Antibody changes at a cupin surface

The target is a cupin: MTDKRPRPGRPKAEPTLQIDNERVRVMLWRFSPGAETGWHRHGHDYVVVPLTTGNLMLEEPDGSSHTAELRAGASYSRLLGVEHNVVNPSEDSDFAFVEIELK

The starting antibody Fv, its heavy (H:) and light (L:) chains each numbered sequentially, is: VH: EVQLVESGGGLVQPGGSLRLSCAASGFTFSKYNMSWVRQAPGKGLEWVSVIHSLDKTYYADSVKGRFTISRHNSKNTLYLQMNSLRAEDTAVYYCARISEAFLVWGQGTTVTVSS VL: DIVMTQSPSFLSASVGDRVTITCRASQGISINLAWYQQKPGKAPKLLIYAASSLQSGVPSRFSGSGSGTEFTLTISSLQPEDFATYYCQQIGIYPPFTFGQGTKLEIK

Predicted starting complex, target first:
């Protein structure tokens, strides 16, 4: 019987918690080629600050995916409630960003 | 395929009330942030309201205090309760799903506020 | 509120022309810009998201560029079905998620 499982073979992105207090939670995410965060849902509004320039692929709950080019230092934000899996689609380049959740 | 079907529009007098509904299908409704956007006759698009999947709500200043966005996840339905309606609220009202940083649009329902 | 200003508001062009529509944000929005096409009596349709990413099923003659405060939608060779009104929207900072005033593209 087929069920929904993560794709085998993708490396895991490496999170590093930098700040966690009553106002913010700040996480550094580093992605080797092909790495993924795993499915997660944001409980807070958040800001993303790319540290590198490159493409990220975002998988959505409806089975679709979207790729966007992010530029180092070009920050953006999202409302809470977003559920997705974030993937570095590059075959040979690392990607990194800082994620800032606003409590 | 994603489908959003609005209903509940019609003619109403100034000061009256209407409740719009948006029936959603083709996706897991409870996992998405949802929005209302309106367009007055011959005019551009105006964002009205957002409700996130965890029920936090946001409103345009022009409707704050008069309109209430809500959702019923088990019915896959988004609502807009519109009170104290004014002539300038006359518009086509679109239901929209927020997919990351863009909207997926419904077909629209027309609200006309006229004495 | 972030004000989105489109230019031009009205554009007359011929089939086969290259057309360019610009959108300027009153403050930086990074790449958080979507472009929509709307035909009379119809709901808007997504063309470009994240400033430059082409939505699935949209013809490759459409392209988007820009970041920060200045953004461009380009149609490389205008087709008859491209006569419509075009809107930009910022949707990556806090609400309100504001739209440009629109650009009406008509047959010359």
């Amino acid at each position: 019987m087929t069920d929904k499982r993560p794709r085998p073979g993708r490396p895991k992105a490496e999170p590093t918690l930098q700040i966690d207090n009553e106002r913010v939670r700040v996480m550094l995410w580093r992605f080797s080629p092909g790495a993924e965060t795993g499915w997660h849902r944001h409980g807070h509004d958040y800001v993303v600050v790319p540290l590198t320039t490159g493409n990220l692929m975002l998988e959505e709950p409806d089975g679709s995916s979207h790729t966007a080019e992010l530029r180092a230092g070009a920050s953006y934000s999202r409302l809470l409630g977003v559920e997705h899996n974030v993937v570095n689609p590059s075959e040979d380049s690392d990607f990194a960003f800082v994620e800032i959740e606003l409590k | 395929e994603v489908q959003l079907v609005e209903s509940g529009g019609g003619l109403v007098q100034p000061g009256g009330s209407l409740r719009l509904s948006c029936a959603a299908s083709g996706f897991t409704f409870s996992k998405y942030n949802m929005s209302w956007v309106r367009q007055a006759p011959g005019k551009g698009l105006e964002w009205v309201s957002v409700i996130h999947s965890l029920d936090k709500t946001y409103y345009a200043d022009s409707v704050k205090g008069r309109f209430t966005i809500s959702r019923h996840n088990s019915k896959n339905t988004l609502y807009l309760q519109m009170n104290s309606l004014r002539a300038e609220d006359t518009a086509v009202y679109y239901c929209a799903r927020i997919s990351e940083a863009f909207l997926v649009w419904g077909q629209g329902t027309t609200v006309t506020v006229s004495s | 509120d972030i004000v989105m200003t489109q230019s031009p508001s009205f554009l007359s062009a011929s089939v086969g022309d290259r057309v360019t529509i610009t959108c300027r944000a009153s403050q930086g929005i990074s790449i958080n810009l979507a472009w929509y096409q709307q035909k009379p009596g119809k709901a808007p349709k997504l063309l470009i998201y994240a400033a430059s990413s082409l939505q699935s099923g949209v013809p490759s003659r459409f392209s988007g560029s820009g970041s920060g405060t200045e953004f461009t939608l380009t149609i490389s060779s205008l087709q008859p079905e491209d006569f419509a009104t075009y809107y930009c929207q910022q949707i990556g900072i806090y609400p309100p998620f504001t739209f440009g005033q629109g650009t009406k593209l008509e047959i010359k």

All structures and binding effects here are model predictions, not experimental findings.

Q: Trial 1 makes L:G92→H in CDR-L3, where glycine's backbone hydrogen-bonds to target S77 (unprefixed residues are the target's). Should I expect better or worse binding than at the start?

A: Worse, by prediction. The variant cannot be placed reliably, but a bulky ring may disturb this close backbone pairing. The starting Fv remains the working design.

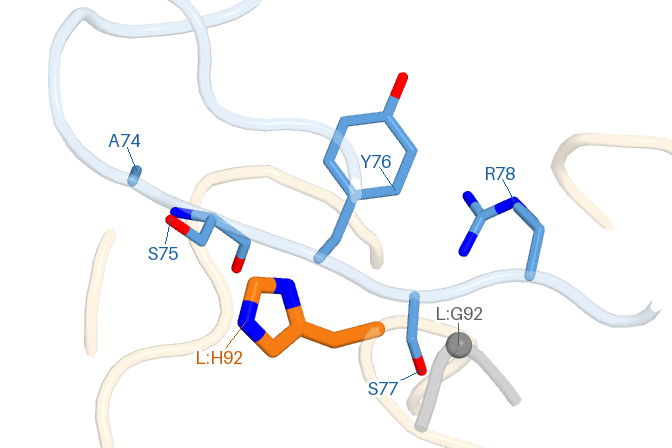
L:G92→H near S77, with the old side chain gray, the new one orange and target residues blue. Here and below, any dashes link polar atoms that lie close in one sampled model; the discussion ignores those that don't recur across predictions.

Q: Trial 2 makes L:N32→R in CDR-L1, where asparagine rests against Y76 and hydrogen-bonds to R78. Would this help or hurt?

A: It is predicted to hurt. The binding geometry is uncertain, though a long, positive side chain plausibly clashes with R78.

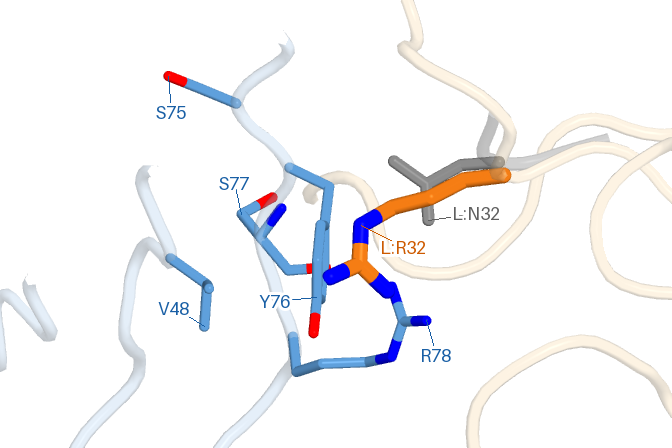
L:N32→R near Y76 and R78, overlaid on the earlier pose.

Q: Trial 3 combines H:N33→L, H:S53→A and L:S30→Y. The old residues all hydrogen-bond to target backbone: H:N33 at L80, H:S53 at G81, and L:S30 at A74 and S75. H:S53 also bonds to R41. Where does the variant land?

A: Far below the working design in predicted binding. No dependable pose emerges. Losing small polar groups may matter, but the blame cannot be divided.

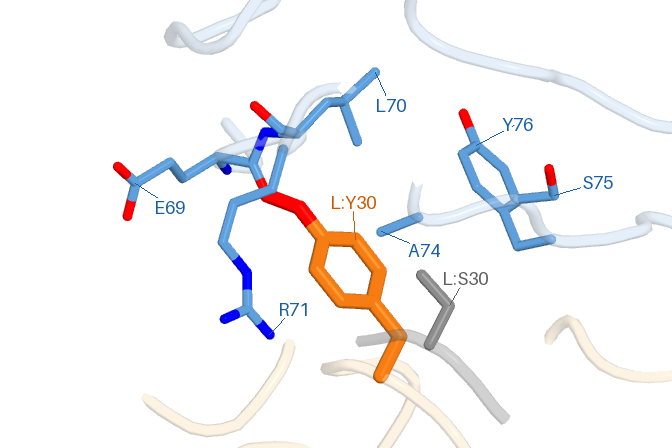
L:S30→Y near A74 and S75.

Q: Trial 4 makes H:S53→D in CDR-H2, replacing the serine bonded to R41 and G81. True or false: binding changes very little?

A: True, as modelled. Aspartate forms a salt bridge with R41, but the serine's hydrogen bonds go, as does H:L54's contact with R41. Gain and loss seem to cancel, and serine stays.

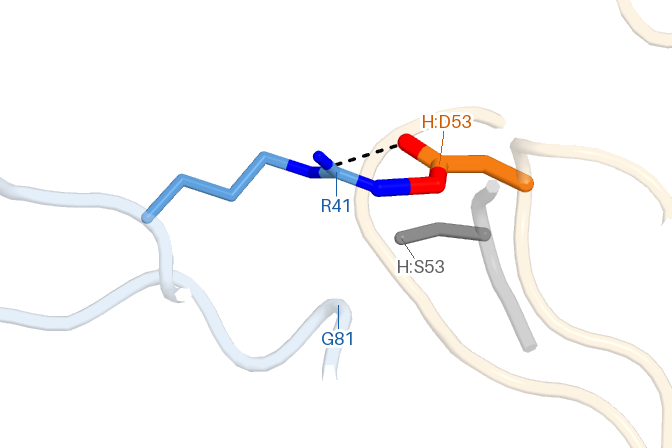
H:S53→D with R41 and G81.

Q: Trial 5 makes H:N33→Y in CDR-H1, where asparagine bonds to the L80 backbone. What is the expected effect?

A: It is expected to diminish binding greatly. The model finds no trustworthy arrangement. Tyrosine, like leucine earlier, probably cannot reproduce the compact amide's bond.

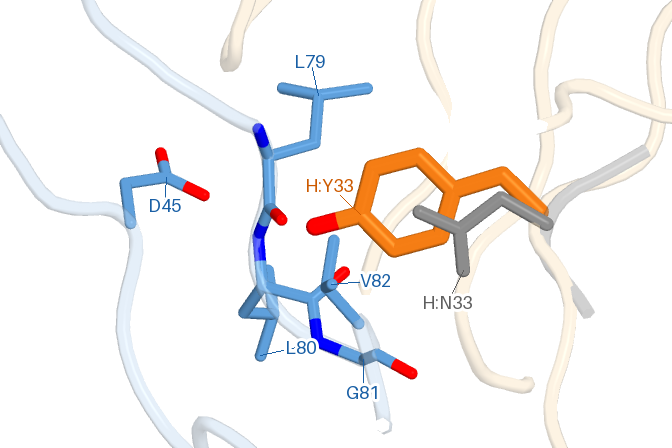
H:N33→Y near L79, L80 and G81, overlaid on the earlier pose.

Q: Trial 6 combines H:Y32→F, H:S99→N and L:S30→Y. H:Y32 lies against P61 and bonds to E60 and the D62 backbone, H:S99 grazes E60, and L:S30 bonds to A74 and S75. What does this do to binding?

A: It severely impairs predicted binding and leaves the pose unresolved. Removing the H:Y32 hydroxyl is one possible cause, but no change is isolated.

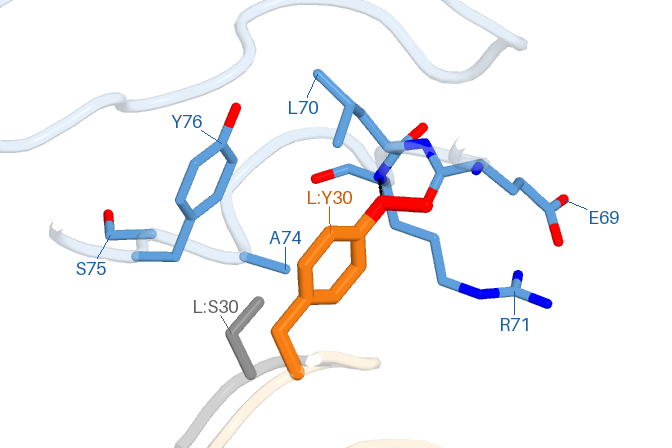
L:S30→Y beside A74, S75 and Y76.

Q: Trial 7 combines L:S53→N in CDR-L2 with L:I93→T and L:Y94→L in CDR-L3. L:S53 bonds to the T67 backbone, L:I93 brushes S77, and L:Y94 brushes D45 and S77. Should I expect better or worse binding?

A: Better; predicted binding improves, and all three enter the working design. L:N53 keeps the T67 bond and L:T93 remains peripheral. L:L94 settles against D45 and L79, its backbone bonding to S77. H:K56 and H:Y58 gain polar contacts with D45, although some light-chain hydrogen bonds disappear. A closer fit around D45 may explain the gain, but the credit belongs to the set.

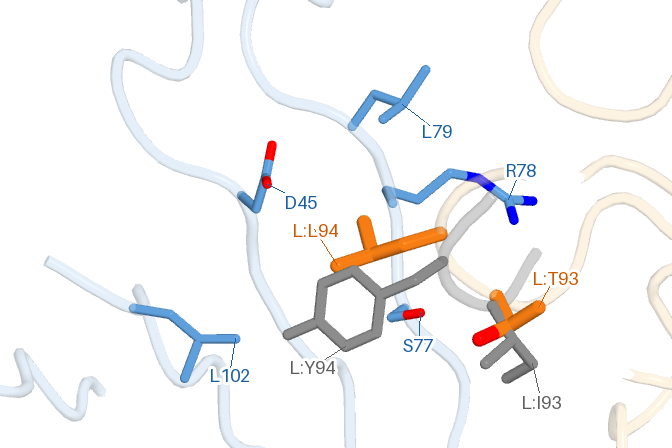
L:Y94→L and L:I93→T near D45, S77 and L79.

Q: Trial 8 makes H:E100→Y in CDR-H3. Glutamate lies against L58 and E60, forms a salt bridge with R78 and hydrogen-bonds to H84. Would this help or hurt?

A: It hurts in the model. Tyrosine trades that network for contact with H66, and H:Y32 loses bonds to E60 and D62. Pairing with R78 and H84 apparently outweighs the drawback of an acid near E60.

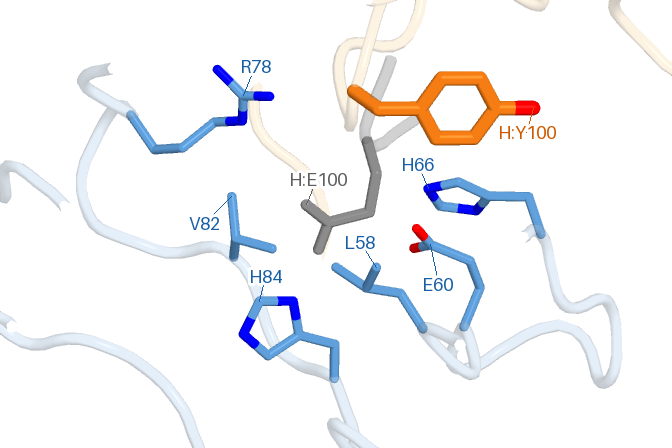
H:E100→Y among L58, E60, H66, R78 and H84.

Q: Trial 9 makes L:G92→R, replacing the glycine paired with the S77 backbone. Where does the variant land?

A: Below the working design, by prediction. Arginine keeps the pairing and reaches A74, S75 and Y76, but contacts with D62, L79 and T67 are lost elsewhere. Accommodating it may shift the whole antibody.

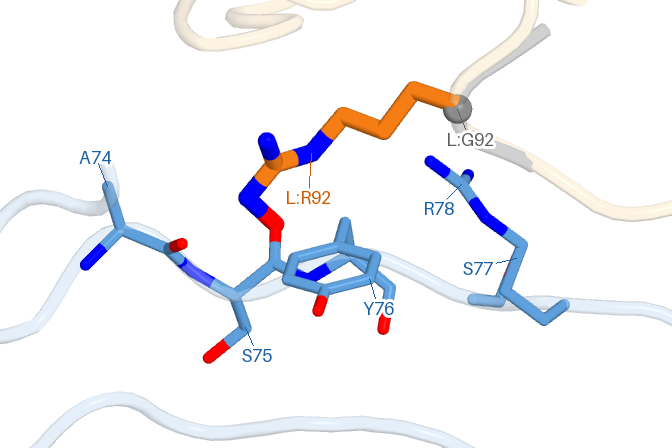
L:G92→R along A74, S75, Y76 and S77.

Q: Trial 10 makes L:G92→E at the same glycine facing S77. True or false: binding changes very little?

A: False; computed binding deteriorates. Glutamate bonds to S77, but the backbone pairing is gone. Ring, base and acid all lose here, suggesting that glycine's size or flexibility matters more than charge.

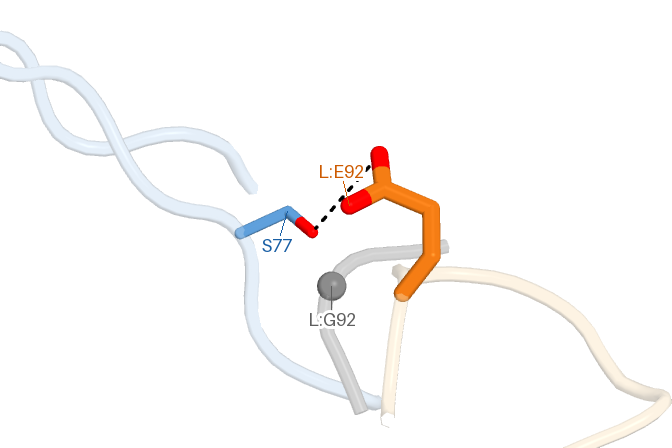
L:G92→E beside S77, with the old binder overlaid on the new pose.

Q: Trial 11 makes H:H52→N in CDR-H2, where histidine touches L79 and L80 and bonds to the L80 backbone. What is the expected effect?

A: Essentially none is expected, and the change is not kept. Asparagine retains only the L80 packing, so histidine's hydrogen bond seems dispensable.

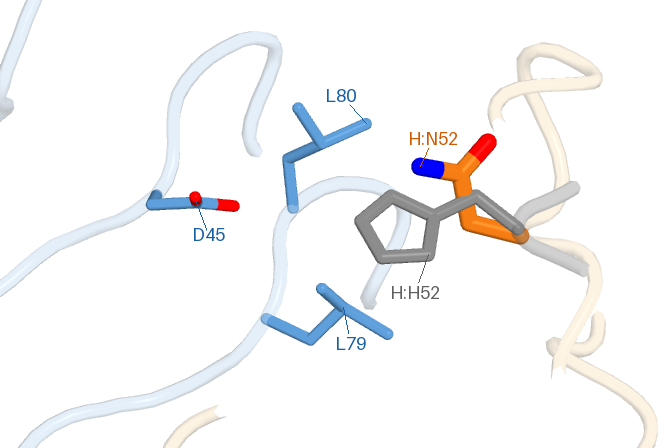
H:H52→N near L79 and L80.

Q: Trial 12 combines H:S99→E, L:S30→R and L:N32→T. H:S99 skims E60, L:S30 contacts A74 and Y76, and L:N32 contacts Y76 and R78. What does this do to binding?

A: It sharply impairs predicted binding, with no credible pose. An added acid near E60, crowding near A74 or a lost R78 bond could each contribute.

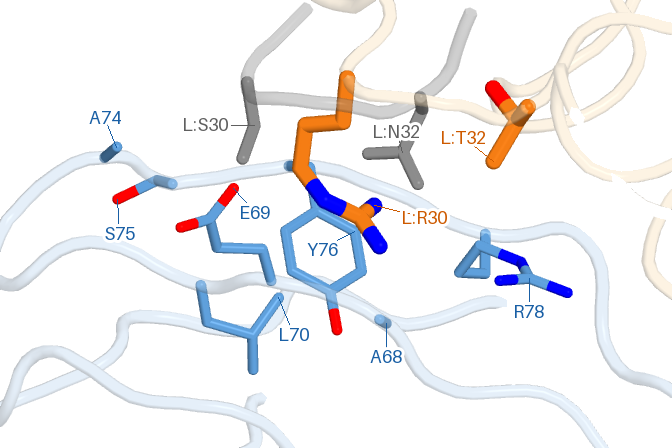
L:S30→R and L:N32→T near A74, Y76 and R78.

Q: Trial 13 makes H:H52→S, again replacing the histidine against L79 and L80. Should I expect better or worse binding?

A: Far better, by prediction, and serine joins the working design. It touches both leucines, while H:N33 and H:S53 gain contact with G81 and H:V50 with L79. Serine probably lets this target loop nestle closer, whereas asparagine may still be too large.

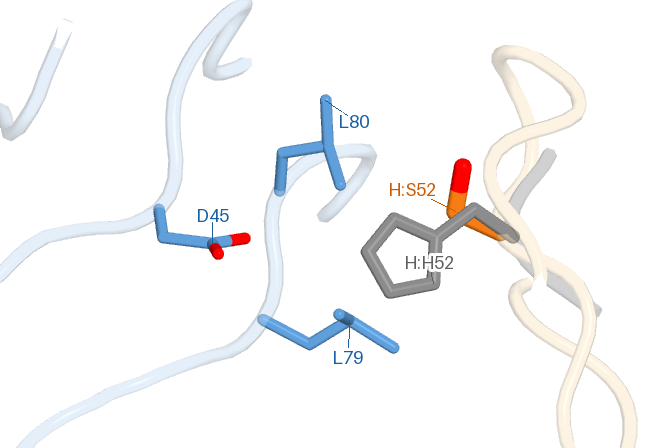
H:H52→S beside L79 and L80.

Q: Trial 14 makes H:Y32→H in CDR-H1. Tyrosine lies along E60, P61 and D62 and hydrogen-bonds to both acids. Would this help or hurt?

A: It is predicted to hurt. Histidine keeps only P61, and H:R97 loses its salt bridge with E60. The shorter ring presumably cannot replace tyrosine's hydroxyl, which phenylalanine also lacks.

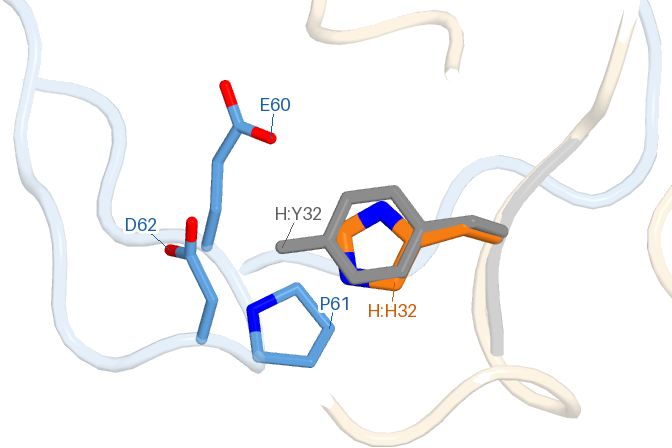
H:Y32→H with E60, P61 and D62.

Q: Trial 15 makes L:T93→N, where threonine only grazes S77. Where does the variant land?

A: On par in predicted binding, so threonine stays. Asparagine adds a hydrogen bond to S77, which may merely replace one to water.

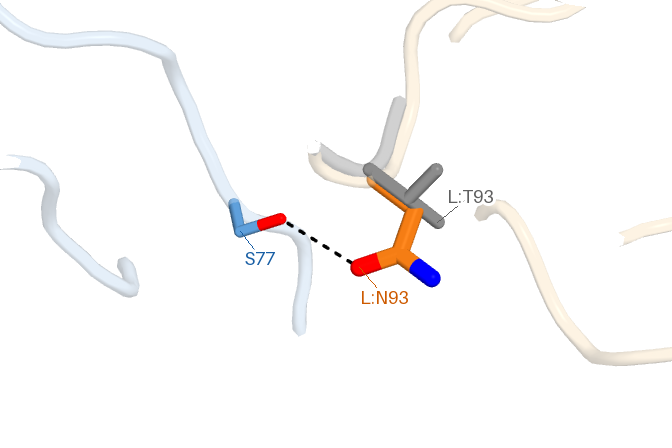
L:T93→N beside S77.

Q: Trial 16 combines H:L54→Q, H:F102→Y and L:S30→M. H:L54 covers R41, L80 and G81, H:F102 meets H66, and L:S30 contacts A74 and Y76. True or false: binding changes very little?

A: False; modelled binding deteriorates greatly. Glutamine makes only glancing contacts, and tyrosine has no stable partner. Methionine spreads across L70, A74, S75 and Y76. Lost heavy-chain packing may outweigh that addition, though the effects cannot be separated.

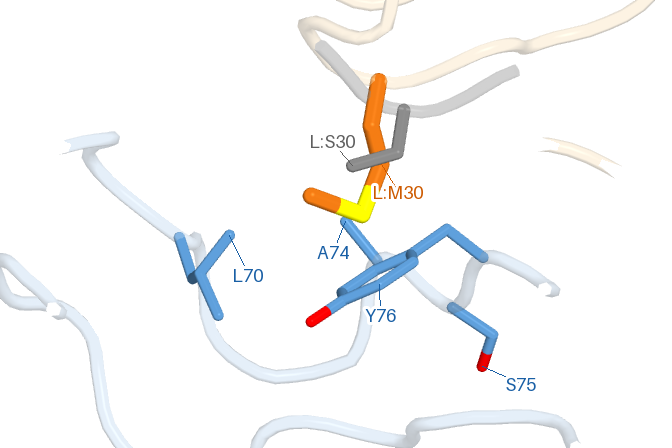
L:S30→M against L70, A74, S75 and Y76.

Q: Trial 17 makes H:A101→Y in CDR-H3, where alanine scarcely reaches R78. What is the expected effect?

A: It is expected to enhance binding, and tyrosine enters the working design. The ring lies against L58, H66 and A68, and the H:E100 backbone gains bonds to E60 and R78. Covering this partly hydrophobic patch seems to outweigh several other contacts lost at E60.

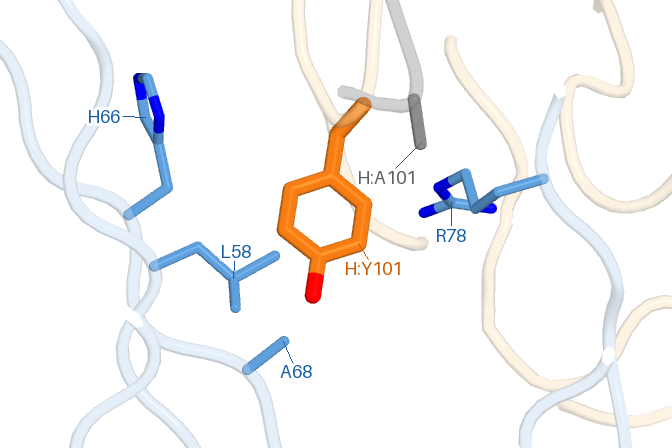
H:A101→Y among L58, H66, A68 and R78.

Q: Trial 18 makes L:L94→Q, where leucine rests on D45 and its backbone bonds to S77. What does this do to binding?

A: It leaves predicted binding about unchanged, so leucine stays. Glutamine keeps both contacts and adds bonds to S77 and the R78 backbone, while H:N33 loses contact with L79. The new bonds may only repay the cost of burying an amide.

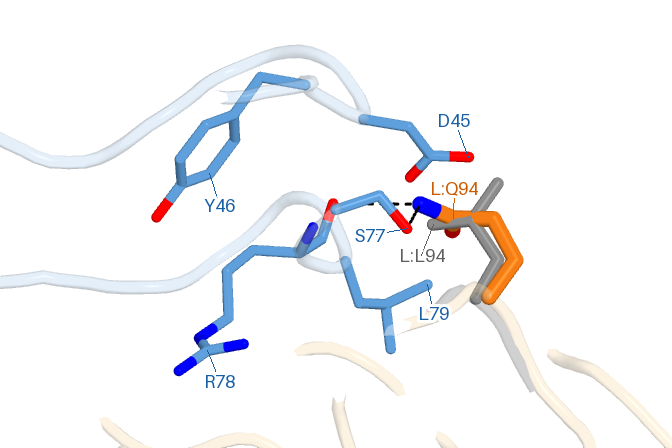
L:L94→Q near D45, S77 and R78.

The best design overall comes from trial 17 and carries H:H52→S, H:A101→Y, L:S53→N, L:I93→T and L:Y94→L. It has a confidently modelled interface and is predicted to bind far better than the start: VH: EVQLVESGGGLVQPGGSLRLSCAASGFTFSKYNMSWVRQAPGKGLEWVSVISSLDKTYYADSVKGRFTISRHNSKNTLYLQMNSLRAEDTAVYYCARISEYFLVWGQGTTVTVSS VL: DIVMTQSPSFLSASVGDRVTITCRASQGISINLAWYQQKPGKAPKLLIYAASNLQSGVPSRFSGSGSGTEFTLTISSLQPEDFATYYCQQIGTLPPFTFGQGTKLEIK

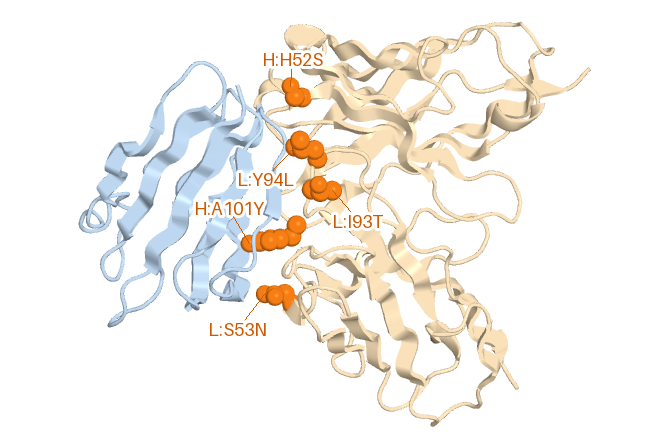
The final complex, with the target pale blue, the binder pale orange and side chains that differ from the start as orange spheres.

Against this cupin, the predictions favor a close fit along S77 to G81. That means glycine at L:92, a small serine at H:52, and compact amides at H:33 for the L80 backbone and L:32 for R78. They favor glutamate at H:100 for R78 and H84, tyrosine at H:32 for E60 and D62, and an aromatic ring at H:101 over L58, H66 and A68. H:L54 and H:F102 supply hydrophobic packing that seems worth preserving, though neither is changed alone.

H:53, L:93 and L:94 tolerate the polar alternatives tried, but those bring no clear predicted gain. The predictions argue against bulky replacements at L:92, L:32 and H:33, and against giving up the polar networks of H:Y32 and H:E100. Changes at L:30 and H:99 appear only in losing combinations, so they call for caution rather than a firm rule.